The target is a PadR-like family transcriptional regulator from Bacillota.

Target sequence: MEFQKEILKGYIDIIIVSVLQEKPMYGYEIAKTIKEKTNENFEMKEATLYVSLKRLEKKNYLEGYWNDDKGTGGGRRRYYRITKEGEEFFKEKVNEWNLLKKLLNNFMEVHFNE

Starting binder sequence: SDFDDLMEDALQGMIKALRRGDPRAFRRALRTFYRALRGARRSLRRSRGSRREREEEQDEIEDEEDVLEDLIERFERQQQ

Structure prediction before any mutation:
């Protein structure tokens, strides 16, 4: 199943922040978790993830840090964890989504698990 | 926009090229990125969108350029 990419672009940041609610992760883990949570129906491109992570870090919704394992010489991994500001961003977006669902249901007359 | 998609696809090509150690593929993707970047900048200058919309588009371009810079650094390390 493929979504129109224009629809998903507006939700990429929310999806990433949602996954990071569980624990800090590095890029591969984030991508893998997204794929698993969508039952393999959505696989985020690595470039999309990198761009989104840079944007979220610049907005201070995530904090990036390096694993302090210098023994591997180049095996460092950049981990990301959600900040307090990122948690507030996510809460706001969930509220906006719930309002959007409520509004649109008035016109679609569809009842999905509500 | 269309140019944002082309730039992102070029970044993806660079990532794949780094993974398999293919410097010719990396350089091709880099050229594609810069061509799309020129298109994106031209399109932004001609945009009649709101100030907020134009600033958001510029920010997206900058985010993609930040990733490009990281990928170029990785490429240079592989060549050493």
């Amino acid at each position: 199943m493929e979504f129109q990419k224009e629809i998903l672009k507006g939700y990429i940041d929310i999806i990433i922040v949602s996954v990071l609610q569980e624990k800090p992760m590095y890029g591969y883990e984030i991508a893998k978790t997204i794929k698993e949570k969508t039952n393999e129906n959505f696989e985020m491109k690595e470039a999309t993830l990198y761009v989104s992570l840079k944007r979220l870090e610049k907005k201070n919704y995530l904090e990036g840090y390096w694993n302090d394992d210098k023994g591997t010489g180049g095996g460092r991994r950049r981990y990301y964890r959600i900040t307090k500001e990122g948690e507030e961003f996510f809460k706001e977006k969930v509220n906006e989504w719930n309002l959007l669902k409520k509004l649109l249901n008035n016109f679609m007359e569809v009842h999905f698990n509500e | 926009s269309d140019f944002d998609d082309l730039m992102e696809d070029a970044l993806q090509g660079m990532i794949k090229a780094l993974r398999r150690g293919d410097p010719r593929a990396f350089r091709r993707a880099l050229r594609t990125f810069y061509r799309a970047l020129r298109g994106a900048r031209r399109s932004l200058r001609r945009s009649r969108g709101s100030r907020r919309e134009r600033e958001e588009e510029q920010d997206e371009i900058e985010d993609e350029e930040d990733v490009l810079e990281d990928l170029i650094e990785r490429f240079e390390r592989q060549q050493q």

All structures and binding outcomes here are computed predictions, not experimental measurements.

## Position 8

The first mutant carries E8→M in the binder's first helix, where E8 rests against target A47 and T48 and hydrogen-bonds to T48. Computed against the starting design, the current lead, the swap is strongly negative for binding. The mutant cannot be placed reliably on the target. Methionine lacks the carboxylate, so losing the hydrogen bond is a plausible cause.

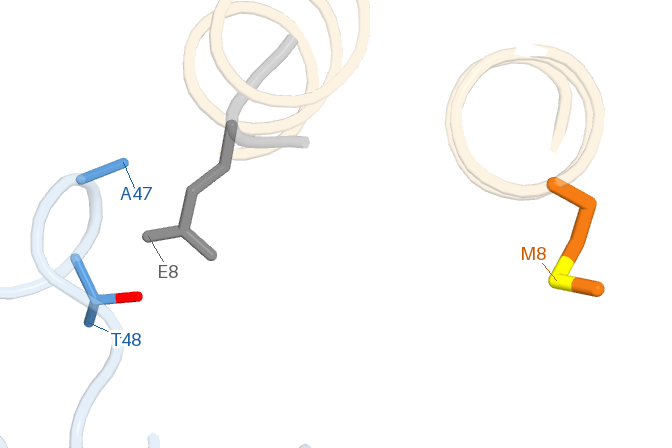
E8→M overlaid on the lead's pose near A47 and T48, with the old side chain gray, the new one orange and target residues blue. Throughout, dashed lines are the polar contacts of just the one model drawn; the discussion ignores those that don't recur across predictions.

## Positions 9, 12 and 15

This mutant combines D9→K, Q12→N and I15→K. Binder D9 forms a salt bridge with target K45, Q12 hydrogen-bonds to the backbone of target E46 and A47, and I15 lies against that same pair. In silico, the swaps should sharply lower affinity. No dependable pose emerges. Charge repulsion, a shortened amide and lost hydrophobic contact could each contribute.

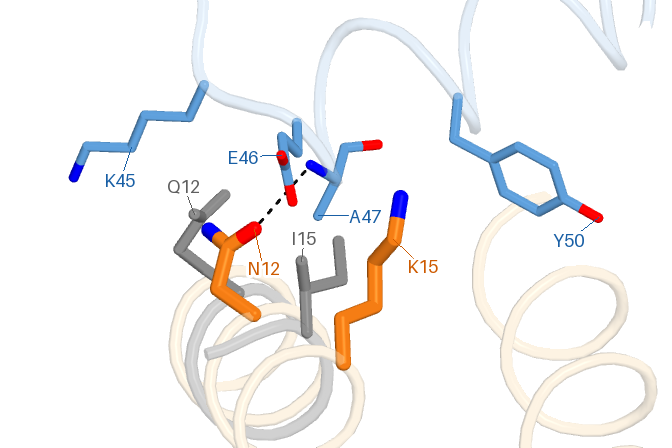
Q12→N and I15→K with target K45, E46, A47 and Y50.

## Positions 9, 62 and 70

The swaps are D9→E, E62→T and D70→N. D9 pairs with target K45, while in the binder's third helix E62 grazes target K58 and D70 pairs with target K54. In the modelled complex, the combination greatly reduces affinity. The binding mode becomes uncertain, perhaps because two acids are removed near target lysines.

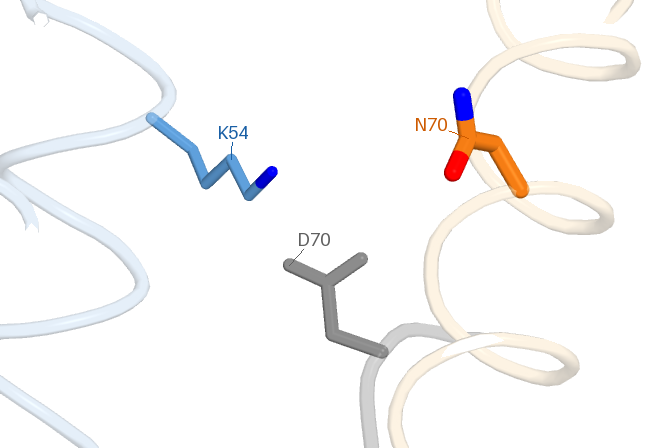
D70→N overlaid on the lead's pose beside target K54.

## Position 1

S1→Q changes the binder's first residue, which only brushes target K9. The computed effect on binding is strongly negative. The mutant has no well-defined placement, which so marginal a contact does not explain. The starting pose may be easily upset, a reason to read other large losses cautiously.

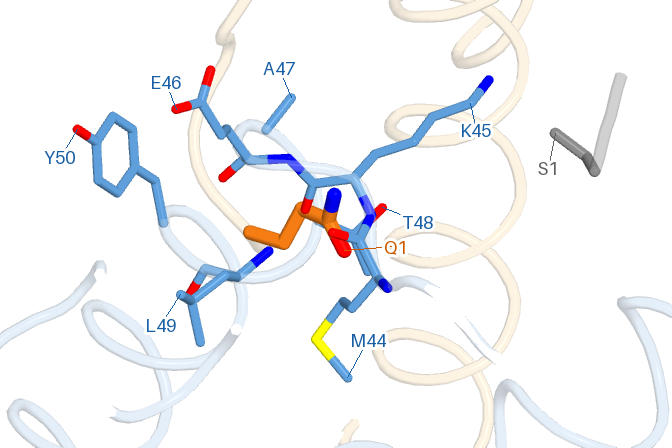
S1→Q overlaid on the lead's pose, with target M44 through Y50.

## Positions 8, 19 and 63

E8→D, R19→F and D63→N alter the binder's hydrogen bond to target T48, its salt bridge to target E46, and its salt bridges to target R55 and K58, respectively. In silico, affinity should fall steeply. The complex is left unresolved. Shortening one acid and removing two paired charges offer several possible causes that cannot be separated here.

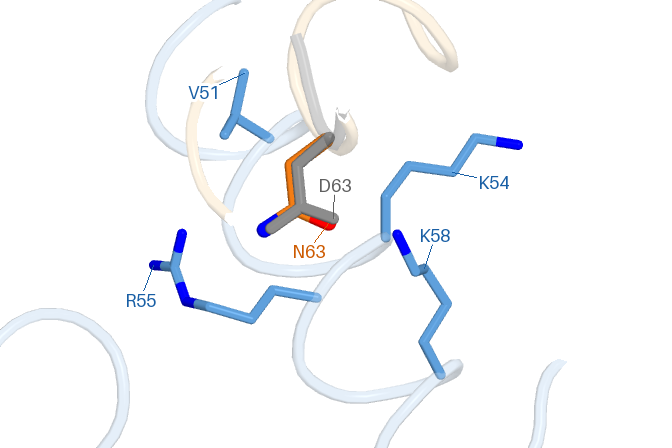
D63→N overlaid on the lead's pose among target V51, K54, R55 and K58.

## Positions 12, 19 and 59

This mutant carries Q12→E, R19→K and D59→E. Q12 bonds to the target backbone, R19 pairs with target E46, and D59 has no lasting contact. Together they are predicted to reduce affinity greatly. No trustworthy pose results. Although the swaps look conservative, glutamate cannot donate hydrogen bonds as glutamine does and may be repelled by target E46, while lysine has less reach than arginine.

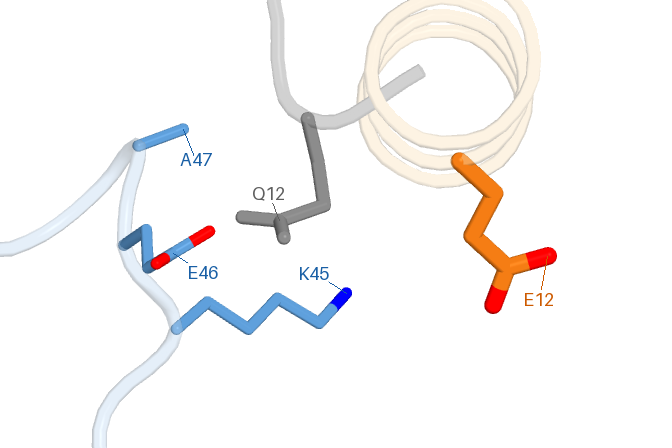
Q12→E overlaid on the lead's pose near target K45, E46 and A47.

## Positions 8, 9 and 64

E8→V, D9→Q and E64→S replace binder acids that contact target T48, K45 and V51, respectively. Computed against the current lead, the set is strongly negative for binding. Its placement is unreliable. Lost polar pairings may matter, as may the weaker helix-forming tendencies of valine and serine.

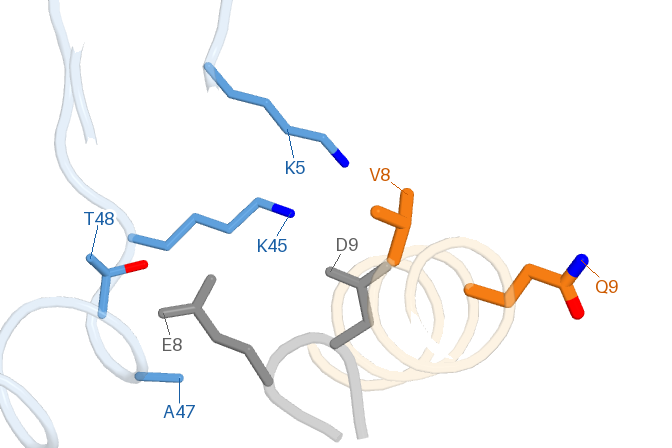
E8→V and D9→Q overlaid on the lead's pose, with target K5, K45, A47 and T48.

## Positions 8, 63 and 66

The swaps are E8→N, D63→Y and D66→W. E8 bonds to target T48, D63 pairs with target R55 and K58, and D66 also pairs with K58. In silico, the mutant should have much lower affinity. It finds no settled position. The aromatic rings may crowd the target helix, though the lost charges or the change at position 8 could equally be responsible.

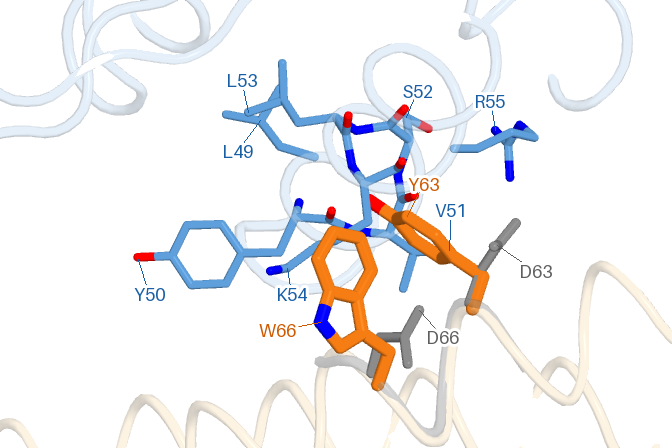
D66→W and D63→Y overlaid on the lead's pose along target L49 through R55.

## Position 5

D5→N replaces a binder aspartate that lies against target K5 and forms a salt bridge with it. The modelled result is a large reduction in affinity. The pose becomes doubtful. Asparagine keeps nearly the same shape, which suggests that the negative charge is what counts.

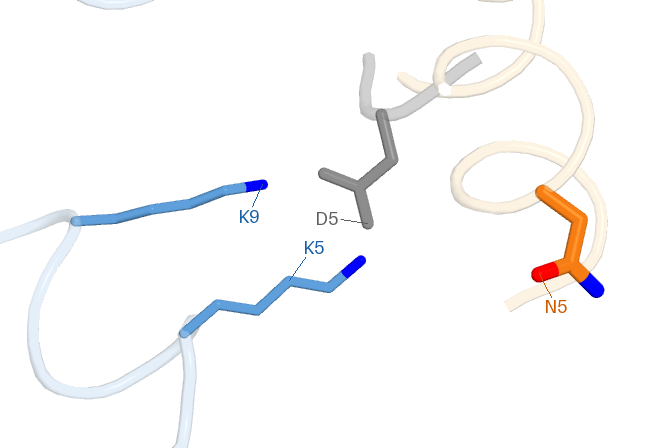
D5→N overlaid on the lead's pose near target K5 and K9.

## Positions 5, 64 and 67

This mutant combines D5→L, E64→I and V67→W. D5 pairs with target K5, E64 leans on target V51, and V67 sits against target Y50 and V51. The computed outcome is strongly negative for binding. No new contacts can be assigned with confidence. Tryptophan may be too large for the site, but losing the charge at position 5 could suffice, as D5→N suggests.

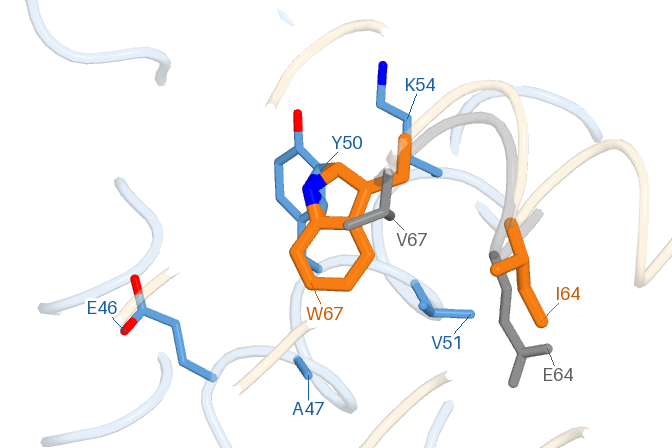
V67→W and E64→I with target E46, A47, Y50, V51 and K54.

## Positions 8, 11 and 70

The swaps are E8→I, L11→I and D70→A. E8 bonds to target T48, L11 skims target A47 and V51, and D70 pairs with target K54. In silico, affinity should drop heavily. The arrangement of the complex is unclear, possibly because polar anchors are removed from both contacting helices at once.

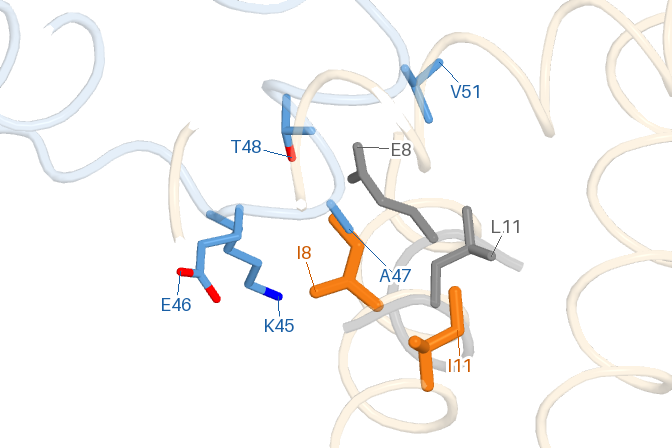
E8→I and L11→I overlaid on the lead's pose, with target K45 through T48 and V51.

## Position 3

F3→D changes a first-helix residue with no persistent target contact. The swap is predicted to reduce affinity. D3 makes no persistent contact either, so any effect is probably indirect, perhaps through the binder's own packing.

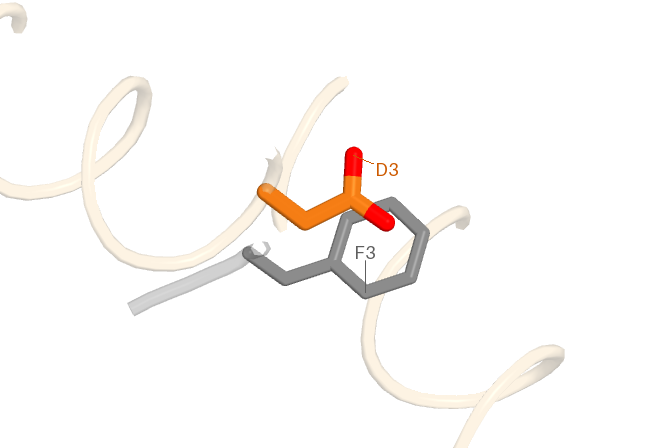
F3→D, with no target residue close enough to draw.

## Position 70

D70→N, seen earlier in combination, now appears alone at the salt bridge with target K54. Computed against the current lead, it is strongly negative for binding. The mutant lacks a credible pose. This swap is thus sufficient for a large predicted loss, probably because a neutral amide cannot replace the charge that K54 pairs with.

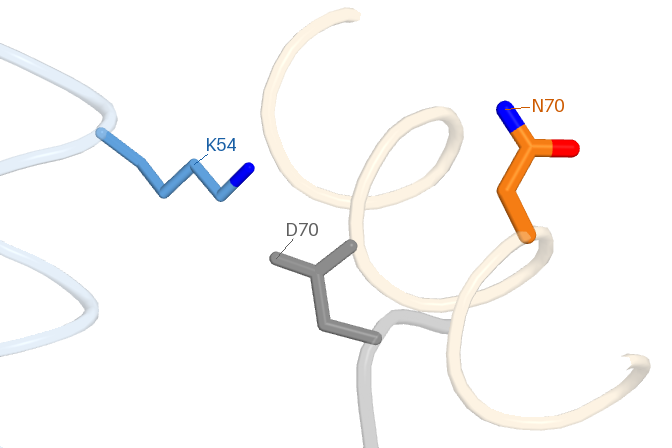
D70→N overlaid on the lead's pose next to target K54.

## Position 64

E64→A shortens the binder side chain lying against target V51. In silico, it should raise affinity, and this mutant becomes the current lead. A64 meets V51 only lightly. Elsewhere, binder D66 gains contact with target K54, and E8 no longer lies closely against target T48.

Alanine favors helices and removes a charge from beside a hydrophobic valine, which may let the third helix settle better. Serine and isoleucine also removed that charge, but they are poorer helix formers and came with other swaps that could have masked a benefit.

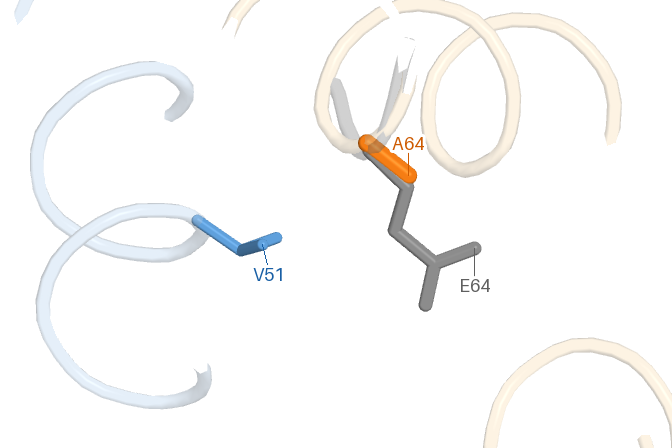
E64→A beside target V51.

## Position 73

On the lead carrying A64, E73→R reverses a charge that has no regular partner on the target. The swap is predicted to be roughly affinity-neutral and is not kept. R73 also stays clear of the target, consistent with a position outside the interface.

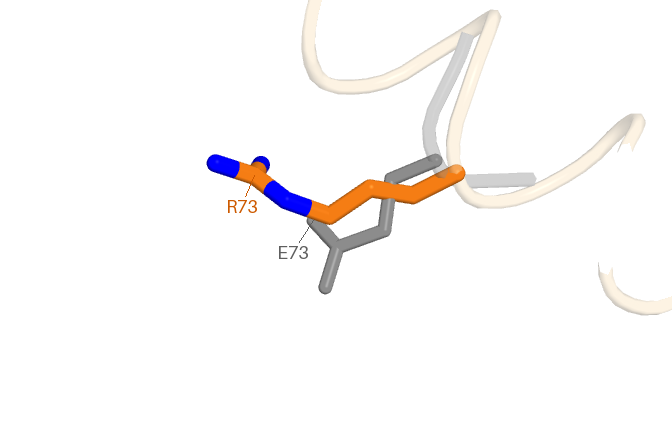
E73→R, with no target residue near enough to show.

## Positions 16, 60 and 63

This mutant adds K16→E, E60→N and D63→A. Neither K16 nor E60 holds a target contact, whereas D63 lies against target R55 and forms salt bridges with R55 and K58. The computed outcome is positive for binding, and all three swaps enter the current lead.

N60 now hydrogen-bonds to target R55, and A63 nestles against target V51, K54 and R55. E16 remains out of contact, and binder D9 loses its salt bridge to target K45. A methyl group may suit the valine and the aliphatic stems of the basic residues, while N60 gives R55 another polar partner. No swap can be credited individually, but the D63 salt bridges appear dispensable in this setting.

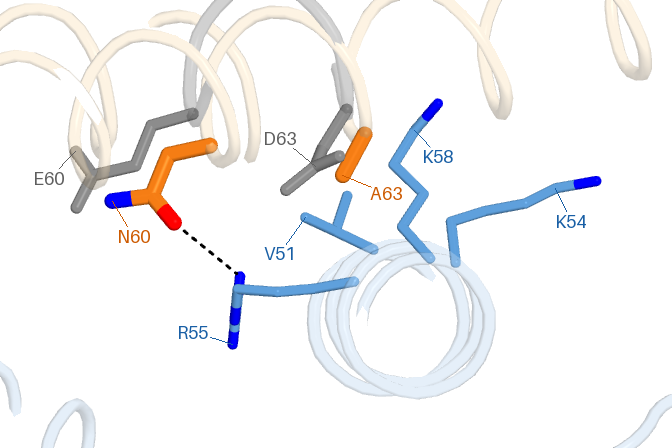
D63→A and E60→N with target V51, K54, R55 and K58.

## Positions 4, 11 and 60

The swaps are D4→I, L11→E and N60→D. D4 has no sustained target contact, L11 skims target A47 and V51, and N60 bonds to target R55. In silico, they should lower affinity substantially, so the lead is unchanged. D60 forms a salt bridge with R55, I4 stays out of contact, and E11 still grazes A47 and V51. Placing a charge beside these nonpolar residues may outweigh the new salt bridge, although that swap is not isolated.

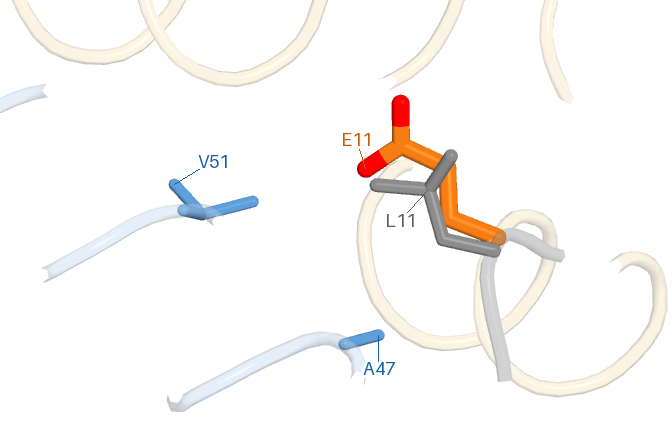
L11→E near target A47 and V51.

## The final design and the target's preferences

The best design carries K16→E, E60→N, D63→A and E64→A. It has a confidently modelled interface and is predicted to bind far better than the start.

Final binder sequence: SDFDDLMEDALQGMIEALRRGDPRAFRRALRTFYRALRGARRSLRRSRGSRREREEEQDNIEAAEDVLEDLIERFERQQQ

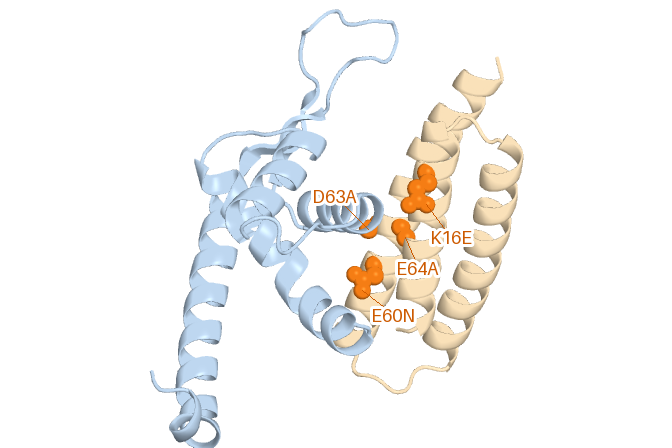
The final complex, with the target pale blue, the binder pale orange and side chains that differ from the start as orange spheres.

The predictions favor a compact nonpolar center bordered by polar partners. Binder I15 covers target E46 and A47, V67 meets target Y50, V51 and K54, and A63 fits against target V51, K54 and R55. Alanine is preferred to glutamate at position 64.

Around this center, single swaps support keeping acids at binder position 5, now paired with target K9, position 8, bonded to target T48, and position 70, paired with target K54. The fragility of the starting pose tempers that evidence. The model also places Q12 on the backbone of target E46 and A47, R19 with target E46, N60 with target R55 and D66 against target K54, though none is tested alone.

The predictions argue against neutralizing D5, E8 or D70, or changing S1 to glutamine or F3 to aspartate. More tentatively, they disfavor large aromatics at positions 63, 66 and 67 and a charge at position 11.